The target is a glutaredoxin domain-containing protein from a Thermoprotei archaeon.

Target sequence: MVKNPEVYLFVEKNNNECLKAEELLRSLNIPFILIDVDKNGVRGWMLKDFGTMEVPLLATQNAVVIGLKNIENFVKNNIIKPL

Starting antibody Fv, numbered sequentially along each chain (H: marks heavy-chain residues, L: marks light-chain residues, and target residues have no prefix): VH: EVQLLESGGGLVQPGGSLRLSCAASGFTFSDYTMSWVRQAPGKGLEWVSSIIAELDITYYADSVKGRFTISRDNSKNTLYLQMNSLRAEDTAVYYCARIGYGYSPSGYAFDVWGQGTTVTVSS VL: QAVLTQPASLSASPGASASLTCTLRSGLSVGDLSIYWYQQKPGSPPQYLLRYKSDSDKQQGSGVPSRFSGSKDASANAGILLISGLQSEDEADYYCMILIPYSDVFGGGTKLTVL

Structure prediction before any mutation:
Amino acid sequence: MVKNPEVYLFVEKNNNECLKAEELLRSLNIPFILIDVDKNGVRGWMLKDFGTMEVPLLATQNAVVIGLKNIENFVKNNIIKPL
Amino acid sequence: EVQLLESGGGLVQPGGSLRLSCAASGFTFSDYTMSWVRQAPGKGLEWVSSIIAELDITYYADSVKGRFTISRDNSKNTLYLQMNSLRAEDTAVYYCARIGYGYSPSGYAFDVWGQGTTVTVSS
Amino acid sequence: QAVLTQPASLSASPGASASLTCTLRSGLSVGDLSIYWYQQKPGSPPQYLLRYKSDSDKQQGSGVPSRFSGSKDASANAGILLISGLQSEDEADYYCMILIPYSDVFGGGTKLTVL
């Protein structure tokens, strides 16, 4: 099976917009890796690589998308290729 | 009790249009992704379209893209399918179906189905 | 090439077991995906039976008898619906389904006859 590009969703617990972003990706059957920003080192990783700790944050090989509304717009254009 | 009831099917000529409705009851409609699934006479199931809960995001089978539009009215607990430019191969029973949550035990199964409404596209 | 392939028909005796296969096309791996199963009796809508991804990640539909179970055959790249202790009411059409990005895909269905 040819693997899709890795997709990361950075979230924090008990955040409604993060829950909605997660459900959006799952409802579209988009595979992704869920990253809990409260785990050790994750917020430092976000600051180093993205310049922000804002969540929800979607990271792909070619894009960093910050916030639920921007993530919704990003996935509407079918930018994440199906298998 | 959870129920889905489709209506709006009928006989239509090729190139015509129909609008299907699905009345939902017994659950919080706005919390669920909703779908249309069709079945041509003597054939298998074919997913048609889905509309995601609480977000205005839709996706479609290639066979209906550009011709069909799924929509919902959460204040009326009603799902719609606008079908334009109908073709003979669109002849089928059209089912309204509910998709579970990613965290639910059923995952993303079509866990509730209506009885279907029949669309016949014929000259 | 069909995404999912199911045999068109299968016959088995009352009390026996039936093994219904759902084969994924080349390029998809059964190990990565949940396989969903539905039963449809004549004149009725489909009903959800069960989902199987692994022994630790599966779910039986509400009211579905334990004699229905899911598994996988990795060497055949296939999902399997096992029905043990076959009863006459198990005579039906059976569909598998998988979820791929932006699409929900059904197999062509298997008509199970209980003789």

All structures and outcomes here are computed rather than measured, and come from assessing the interface in predicted complexes.

## Step 1: L:Ile100Gln

The prediction for L:Ile100Gln is that binding goes down relative to the starting design, which serves as the reference until a variant betters it. In CDR-L3, L:Ile100 hydrogen-bonds through its backbone to target Asn29. With glutamine, the antibody cannot be placed reliably on the target. Glutamine has the same backbone groups to offer, so the old contact does not explain the loss. Isoleucine stays.

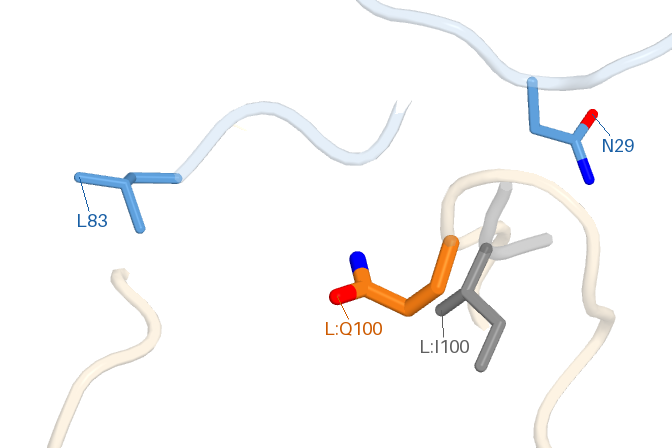
L:Ile100Gln near target Asn29 and Leu83, with the old side chain in gray, the new one in orange and target residues in blue. Dashes in these pictures mark polar contacts in a single prediction; the text follows the consensus of the predictions, so the two can differ.

## Step 2: L:Ser56Ala and L:Tyr102Phe

With L:Ser56Ala and L:Tyr102Phe, predicted binding weakens sharply. L:Ser56, in CDR-L2, has no consistent contact with the target. L:Tyr102, in CDR-L3, lies against Leu28, Ile30 and Ile80, pairs its backbone with that of Leu28, and hydrogen-bonds to the backbone of Val75.

The variant has no well-defined binding mode. Phenylalanine keeps the ring but lacks the hydroxyl, so loss of the bond to Val75 is a plausible cause, although this step does not separate the changes. Neither is kept.

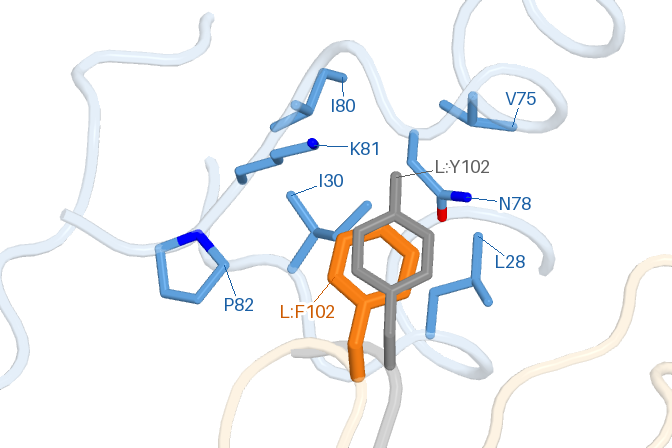
L:Tyr102Phe among target residues including Leu28, Ile30, Val75 and Ile80.

## Step 3: H:Tyr108Asn

H:Tyr108Asn is predicted to make the antibody neither tighter nor looser than the reference. The CDR-H3 tyrosine hydrogen-bonds to Glu23 and rests against Glu23 and Arg26 on a target helix. Asparagine instead bonds to the backbone of Arg26. Elsewhere, H:Ile57 loses its packing with Leu28, and L:Pro101 with Asn29. The new hydrogen bond may offset these losses, but it brings no net gain, and tyrosine remains.

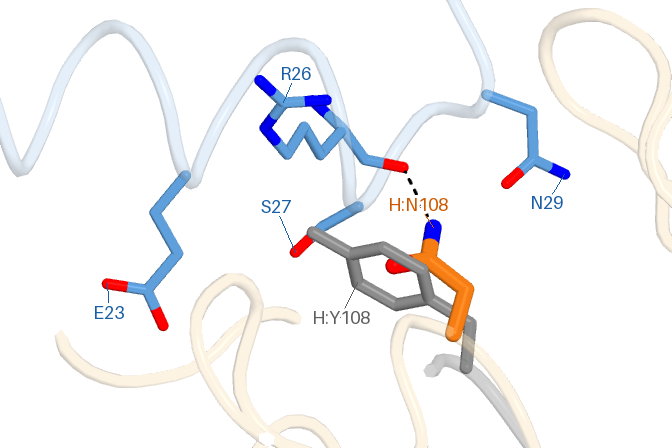
H:Tyr108Asn beside target Glu23, Arg26, Ser27 and Asn29.

## Step 4: H:Ile99Arg

For H:Ile99Arg, the computed verdict is that binding goes up. Isoleucine at this CDR-H3 position makes no lasting contact with the target. Arginine hydrogen-bonds to the backbone of Ser27 and to Asn29, where the helix gives way to a loop. L:Tyr102 also gains a hydrogen bond to the backbone of Asn78.

Backbone carbonyls at the end of a helix often lack partners within it, and a long side chain tipped with hydrogen-bond donors is well suited to reach them. This probably accounts for the gain. The variant becomes the reference.

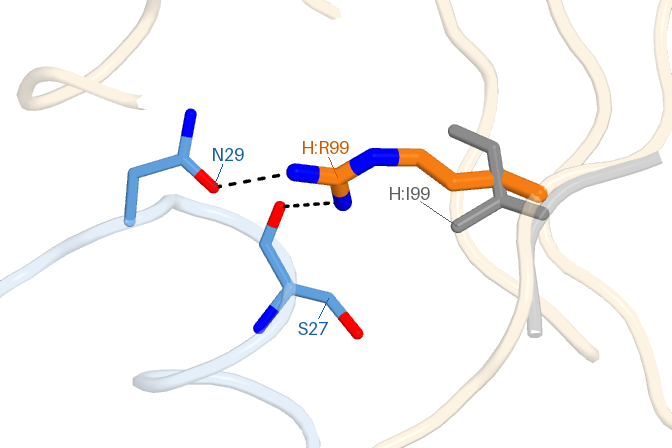
H:Ile99Arg with target Ser27 and Asn29.

## Step 5: L:Leu99Arg and L:Tyr102Lys

With L:Leu99Arg and L:Tyr102Lys, modelled binding weakens greatly. In the reference, L:Leu99 of CDR-L3 sits against Asn29, while L:Tyr102 nestles among Leu28, Ile30, Ile79 and Ile80 and bonds to the backbones of Val75 and Asn78. The variant yields no trustworthy arrangement of the complex.

Lysine would bring a charge into a hydrophobic patch, and arginine might crowd Asn29. Either could be responsible, and both changes are dropped.

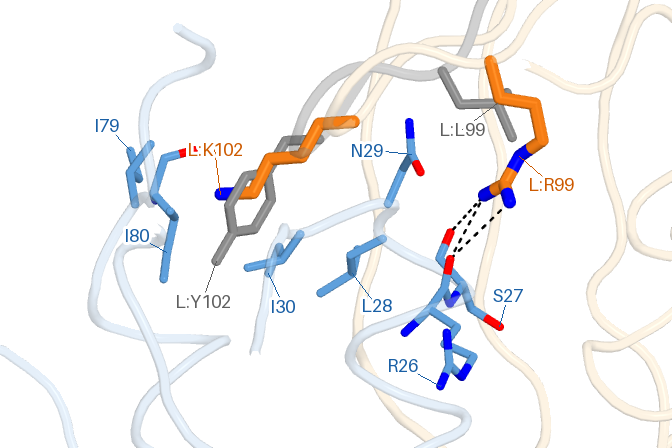
L:Tyr102Lys and L:Leu99Arg with target Arg26 through Ile30, Ile79 and Ile80.

## Step 6: H:Arg99Val

H:Arg99Val is expected to make the antibody a far looser binder than the reference. Valine is short and nonpolar, so it cannot reproduce arginine's hydrogen bonds to Ser27 and Asn29, and the position of the antibody becomes uncertain. The result supports the inference that reach and hydrogen bonding matter here. Arginine is retained.

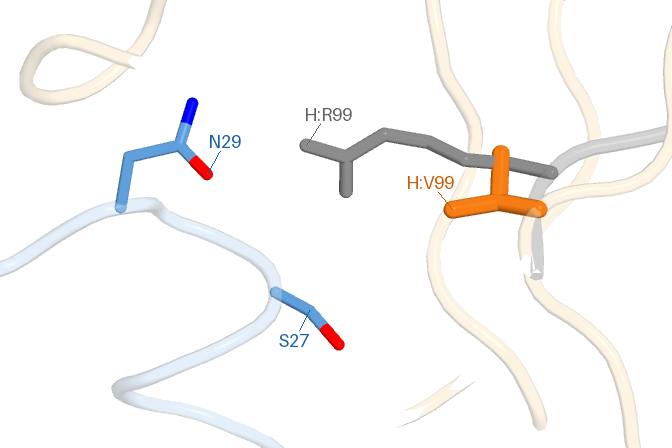
H:Arg99Val next to target Ser27 and Asn29.

## Step 7: H:Arg99His and H:Tyr108Gln

The prediction for H:Arg99His together with H:Tyr108Gln is that binding goes down. Histidine makes no stable contact where arginine bonds to Ser27 and Asn29. Glutamine trades the tyrosine's contacts with Glu23 and Arg26 for a hydrogen bond to the Arg26 backbone.

Asparagine makes a similar trade in step 3 at little cost, so the missing arginine is the likelier cause, though the pairing leaves this unproven. The reference is unchanged.

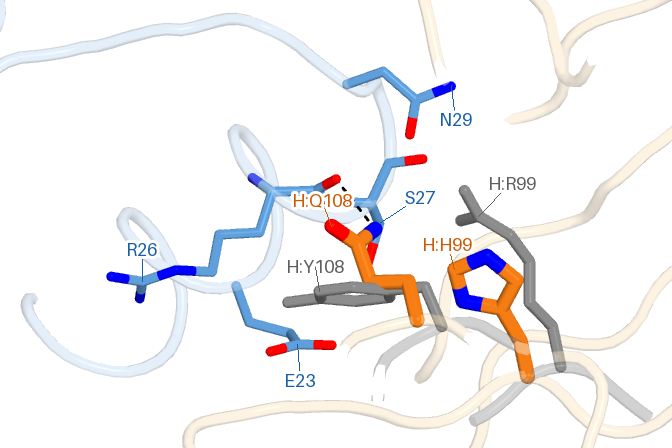
H:Tyr108Gln and H:Arg99His with target Glu23, Arg26, Ser27 and Asn29.

## Step 8: H:Tyr59His and H:Arg99Leu

With H:Tyr59His and H:Arg99Leu, computed binding falls steeply. H:Tyr59, in CDR-H2, leans on Leu28 and, like H:Arg99, hydrogen-bonds to the backbone of Ser27. The modelled variant is too uncertain for new contacts to be read.

Histidine is shorter than tyrosine, and the leucine side chain cannot form hydrogen bonds, so together they may release the end of the target helix. Their separate shares are unknown, and neither is carried forward.

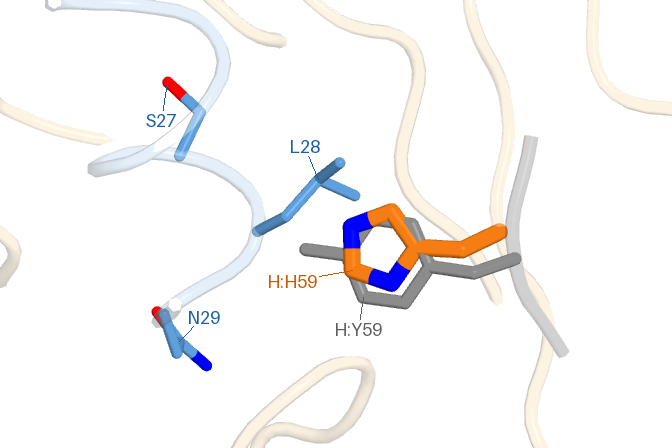
H:Tyr59His beside target Ser27, Leu28 and Asn29.

## Step 9: H:Ile52Val and H:Arg99Asn

H:Ile52Val and H:Arg99Asn are predicted to give a looser binder than the reference. In CDR-H2, valine preserves the packing of H:Ile52 against Ser27 and Leu28. Asparagine does not engage the target as arginine does, and H:Tyr108 loses its hydrogen bond to Glu23 and its packing with Arg26.

As with histidine, a polar group at H:99 seems insufficient without the length to deliver it, although a cost from valine cannot be excluded. Both changes are set aside.

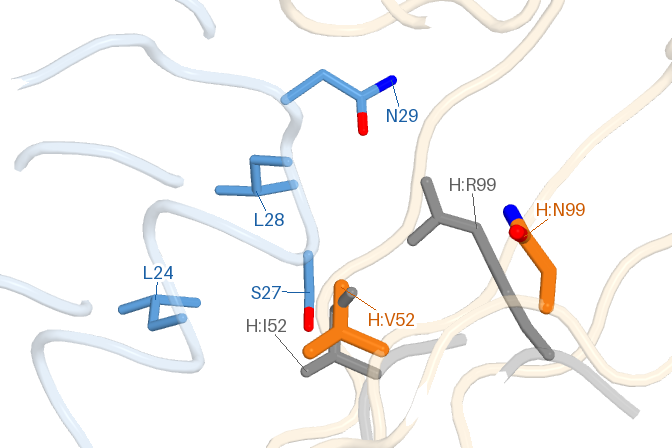
H:Ile52Val and H:Arg99Asn with target Leu24, Ser27, Leu28 and Asn29.

## Step 10: L:Pro101Val

For L:Pro101Val, the computed verdict is that binding is far down. The proline touches target Pro82, and with valine no dependable placement emerges. Proline restricts the backbone, and this one lies between L:Ile100 and L:Tyr102, both of which bond to the target through their main chains. It may therefore hold CDR-L3 in the shape those bonds require. Proline stays.

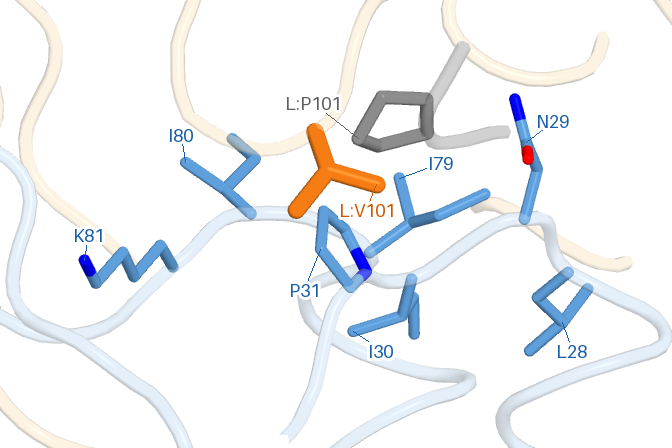
L:Pro101Val near target Leu28 through Pro31 and Ile79 through Lys81.

## Step 11: L:Leu99Arg and L:Tyr102Phe

With L:Leu99Arg and L:Tyr102Phe, predicted binding weakens severely. The changes replace the leucine that lies against Asn29 and remove the hydroxyl that can bond to the backbones of Val75 and Asn78. No clear binding mode remains. Keeping an aromatic ring in place of the lysine of step 5 does not rescue the pair, and the reference stands.

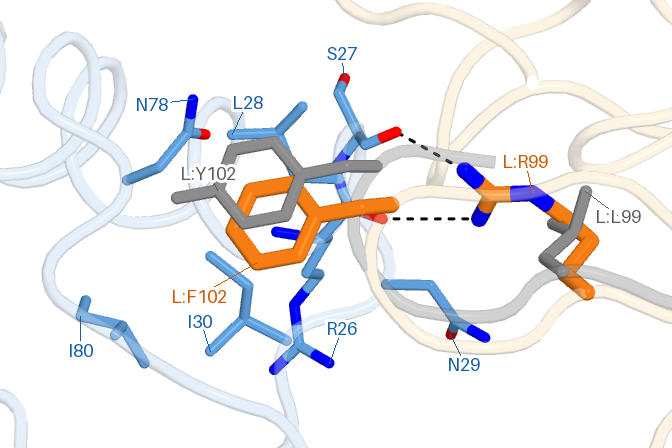
L:Tyr102Phe and L:Leu99Arg with target Arg26 through Ile30, Asn78 and Ile80.

## Step 12: L:Leu99Arg

L:Leu99Arg alone is expected to make a much looser binder than the reference. Leucine provides a compact nonpolar surface against Asn29, whereas the arginine variant cannot be positioned with confidence. A larger, charged side chain may disturb the hydrogen bonds around Asn29, or be repelled by H:Arg99, which contacts the same residue.

Because this change is sufficient for a large loss, steps 5 and 11 say little about L:Tyr102 itself. Leucine is kept.

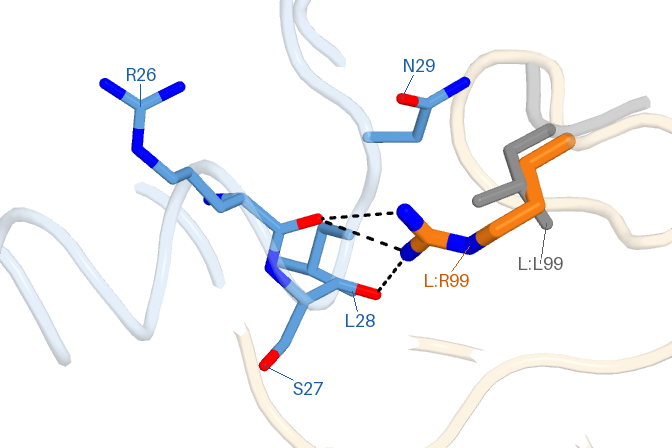
L:Leu99Arg beside target Arg26, Ser27, Leu28 and Asn29.

## Step 13: H:Tyr101Ser

The prediction for H:Tyr101Ser is that binding goes up. Both tyrosine and serine at this CDR-H3 position only graze Glu23, so the contacts do not explain the gain. One possibility is that a smaller side chain lets the loop settle more easily against the helix. The serine variant becomes the reference.

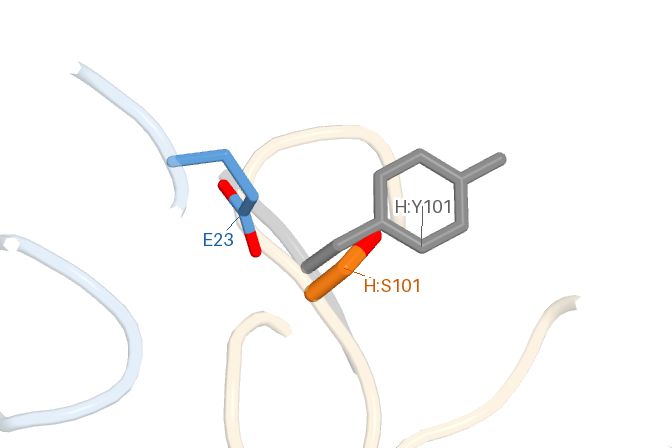
H:Tyr101Ser near target Glu23.

## Step 14: H:Leu55Phe and H:Ser101Thr

With H:Leu55Phe and H:Ser101Thr, modelled binding improves. In the reference, H:Leu55 of CDR-H2 rests on Leu24. Phenylalanine spreads across Lys20, Leu24, Leu68 and Glu72, and its neighbor H:Glu54 regains a salt bridge to Lys20 that is also present in the starting design. Threonine, like serine, merely brushes Glu23.

The broad ring appears to span neighboring helices, covering leucines and the aliphatic stems of charged residues. This suggests a source for the gain, but neither change is tested alone. Both enter the new reference.

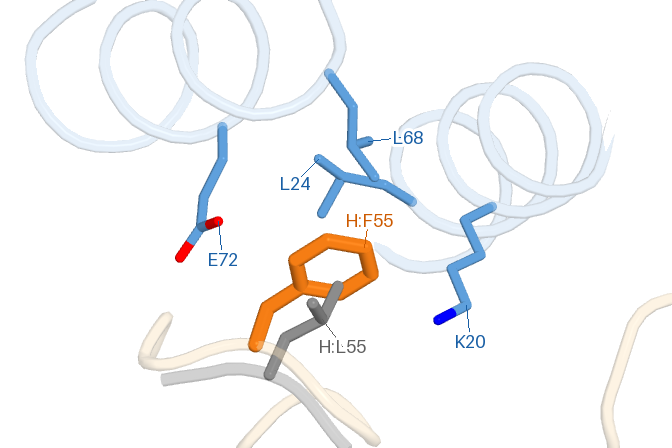
H:Leu55Phe with target Lys20, Leu24, Leu68 and Glu72.

## Step 15: L:Tyr102Asn

L:Tyr102Asn is predicted to make the antibody far looser than the reference. Asparagine keeps the main-chain pairing with Leu28, touches Ile79 and forms a hydrogen bond to the backbone of Ile80. It gives up the packing with Leu28, Ile30 and Ile80, along with the bonds to Val75 and Asn78.

This single change isolates the tyrosine side chain. A small polar residue apparently can neither fill the hydrophobic patch nor reach the same backbone groups. Tyrosine is retained.

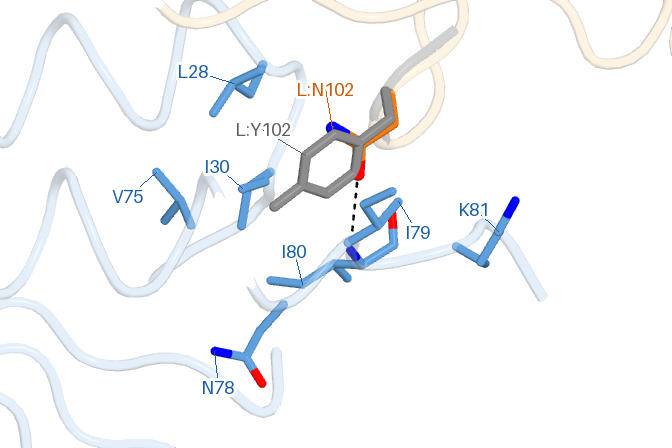
L:Tyr102Asn among target Leu28, Ile30, Val75 and Asn78 through Lys81.

## Step 16: L:Leu28Phe and L:Ile100Ser

For L:Leu28Phe with L:Ile100Ser, computed binding is about flat. L:Leu28, in CDR-L1, has only marginal contact with target Met1, and phenylalanine finds no steady partner. Serine keeps the backbone hydrogen bond that L:Ile100 makes to Asn29.

Position L:100 thus accepts a small polar residue, at least in this pairing, so polarity alone is unlikely to explain the glutamine result in step 1. Neither change is adopted.

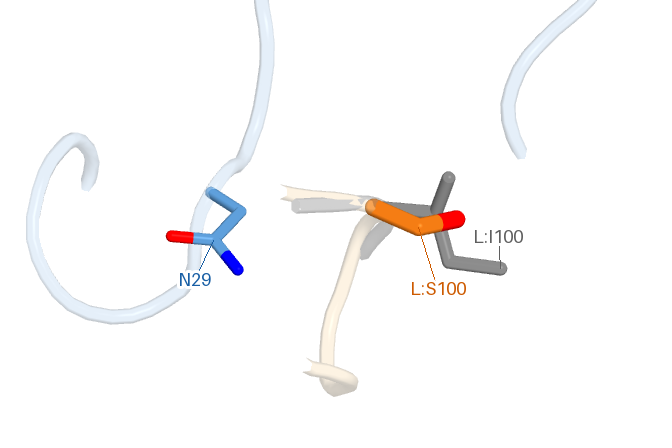
L:Ile100Ser beside target Asn29.

## Step 17: L:Asp104Glu

With L:Asp104Glu, predicted binding holds roughly steady. The CDR-L3 aspartate hydrogen-bonds to Asn29, while the longer glutamate hardly meets it, and L:Tyr102 loses its bond to the Asn78 backbone. These particular bonds seem to contribute little, perhaps because the surrounding contacts suffice to hold the loop. The reference keeps aspartate.

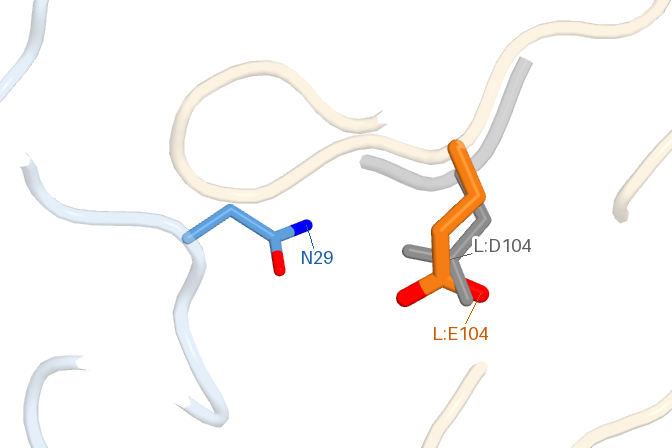
L:Asp104Glu next to target Asn29.

## What the target asks of a binder

The best design of the series is that of step 14. It differs from the start by H:Leu55Phe, H:Ile99Arg and H:Tyr101Thr, and is predicted to bind far better, with a confidently modelled interface.

Final sequence: VH: EVQLLESGGGLVQPGGSLRLSCAASGFTFSDYTMSWVRQAPGKGLEWVSSIIAEFDITYYADSVKGRFTISRDNSKNTLYLQMNSLRAEDTAVYYCARRGTGYSPSGYAFDVWGQGTTVTVSS VL: QAVLTQPASLSASPGASASLTCTLRSGLSVGDLSIYWYQQKPGSPPQYLLRYKSDSDKQQGSGVPSRFSGSKDASANAGILLISGLQSEDEADYYCMILIPYSDVFGGGTKLTVL

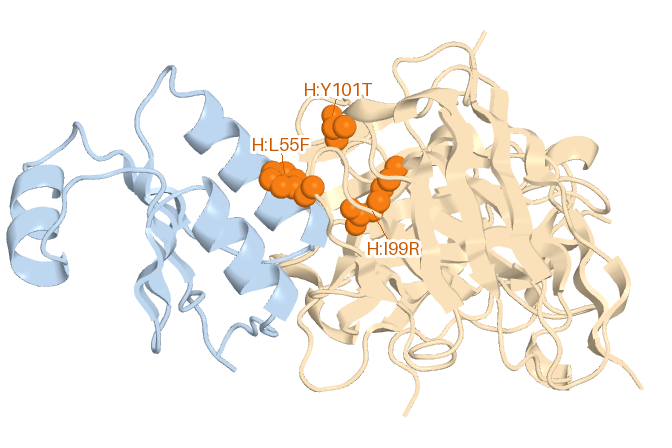
The whole final complex, with the target in pale blue, the antibody in pale orange and the side chains that differ from the start as orange spheres.

The predictions favor a binder that surrounds the helix end at target Ser27, Leu28 and Asn29. Position H:99 is best served by arginine, a long hydrogen-bond donor, and every variant with a shorter or nonpolar residue there fares worse. H:Tyr59 shares the hold on the Ser27 backbone, while the main chains of L:Ile100 and L:Ser103 bond to Asn29. At L:99, the predictions favor nonpolar leucine and strongly disfavor arginine.

They also favor aromatic residues on the adjoining hydrophobic surfaces. Tyrosine at L:102 supplies a ring for Leu28, Ile30, Ile79 and Ile80 and a hydroxyl for the nearby backbone, probably positioned by L:Pro101, so replacing either residue is best avoided. In CDR-H2, H:Phe55 joins H:Ile52 and H:Ile57 on the helical face, while acidic H:Glu54 and H:Asp56 pair with Lys20 and Lys76. A small side chain is preferred to tyrosine at H:101, with threonine tested only alongside H:Phe55.

There is more latitude elsewhere. Asparagine at H:108, glutamate at L:104, and phenylalanine at L:28 paired with serine at L:100 leave predicted binding about the same, although glutamine at L:100 is disfavored.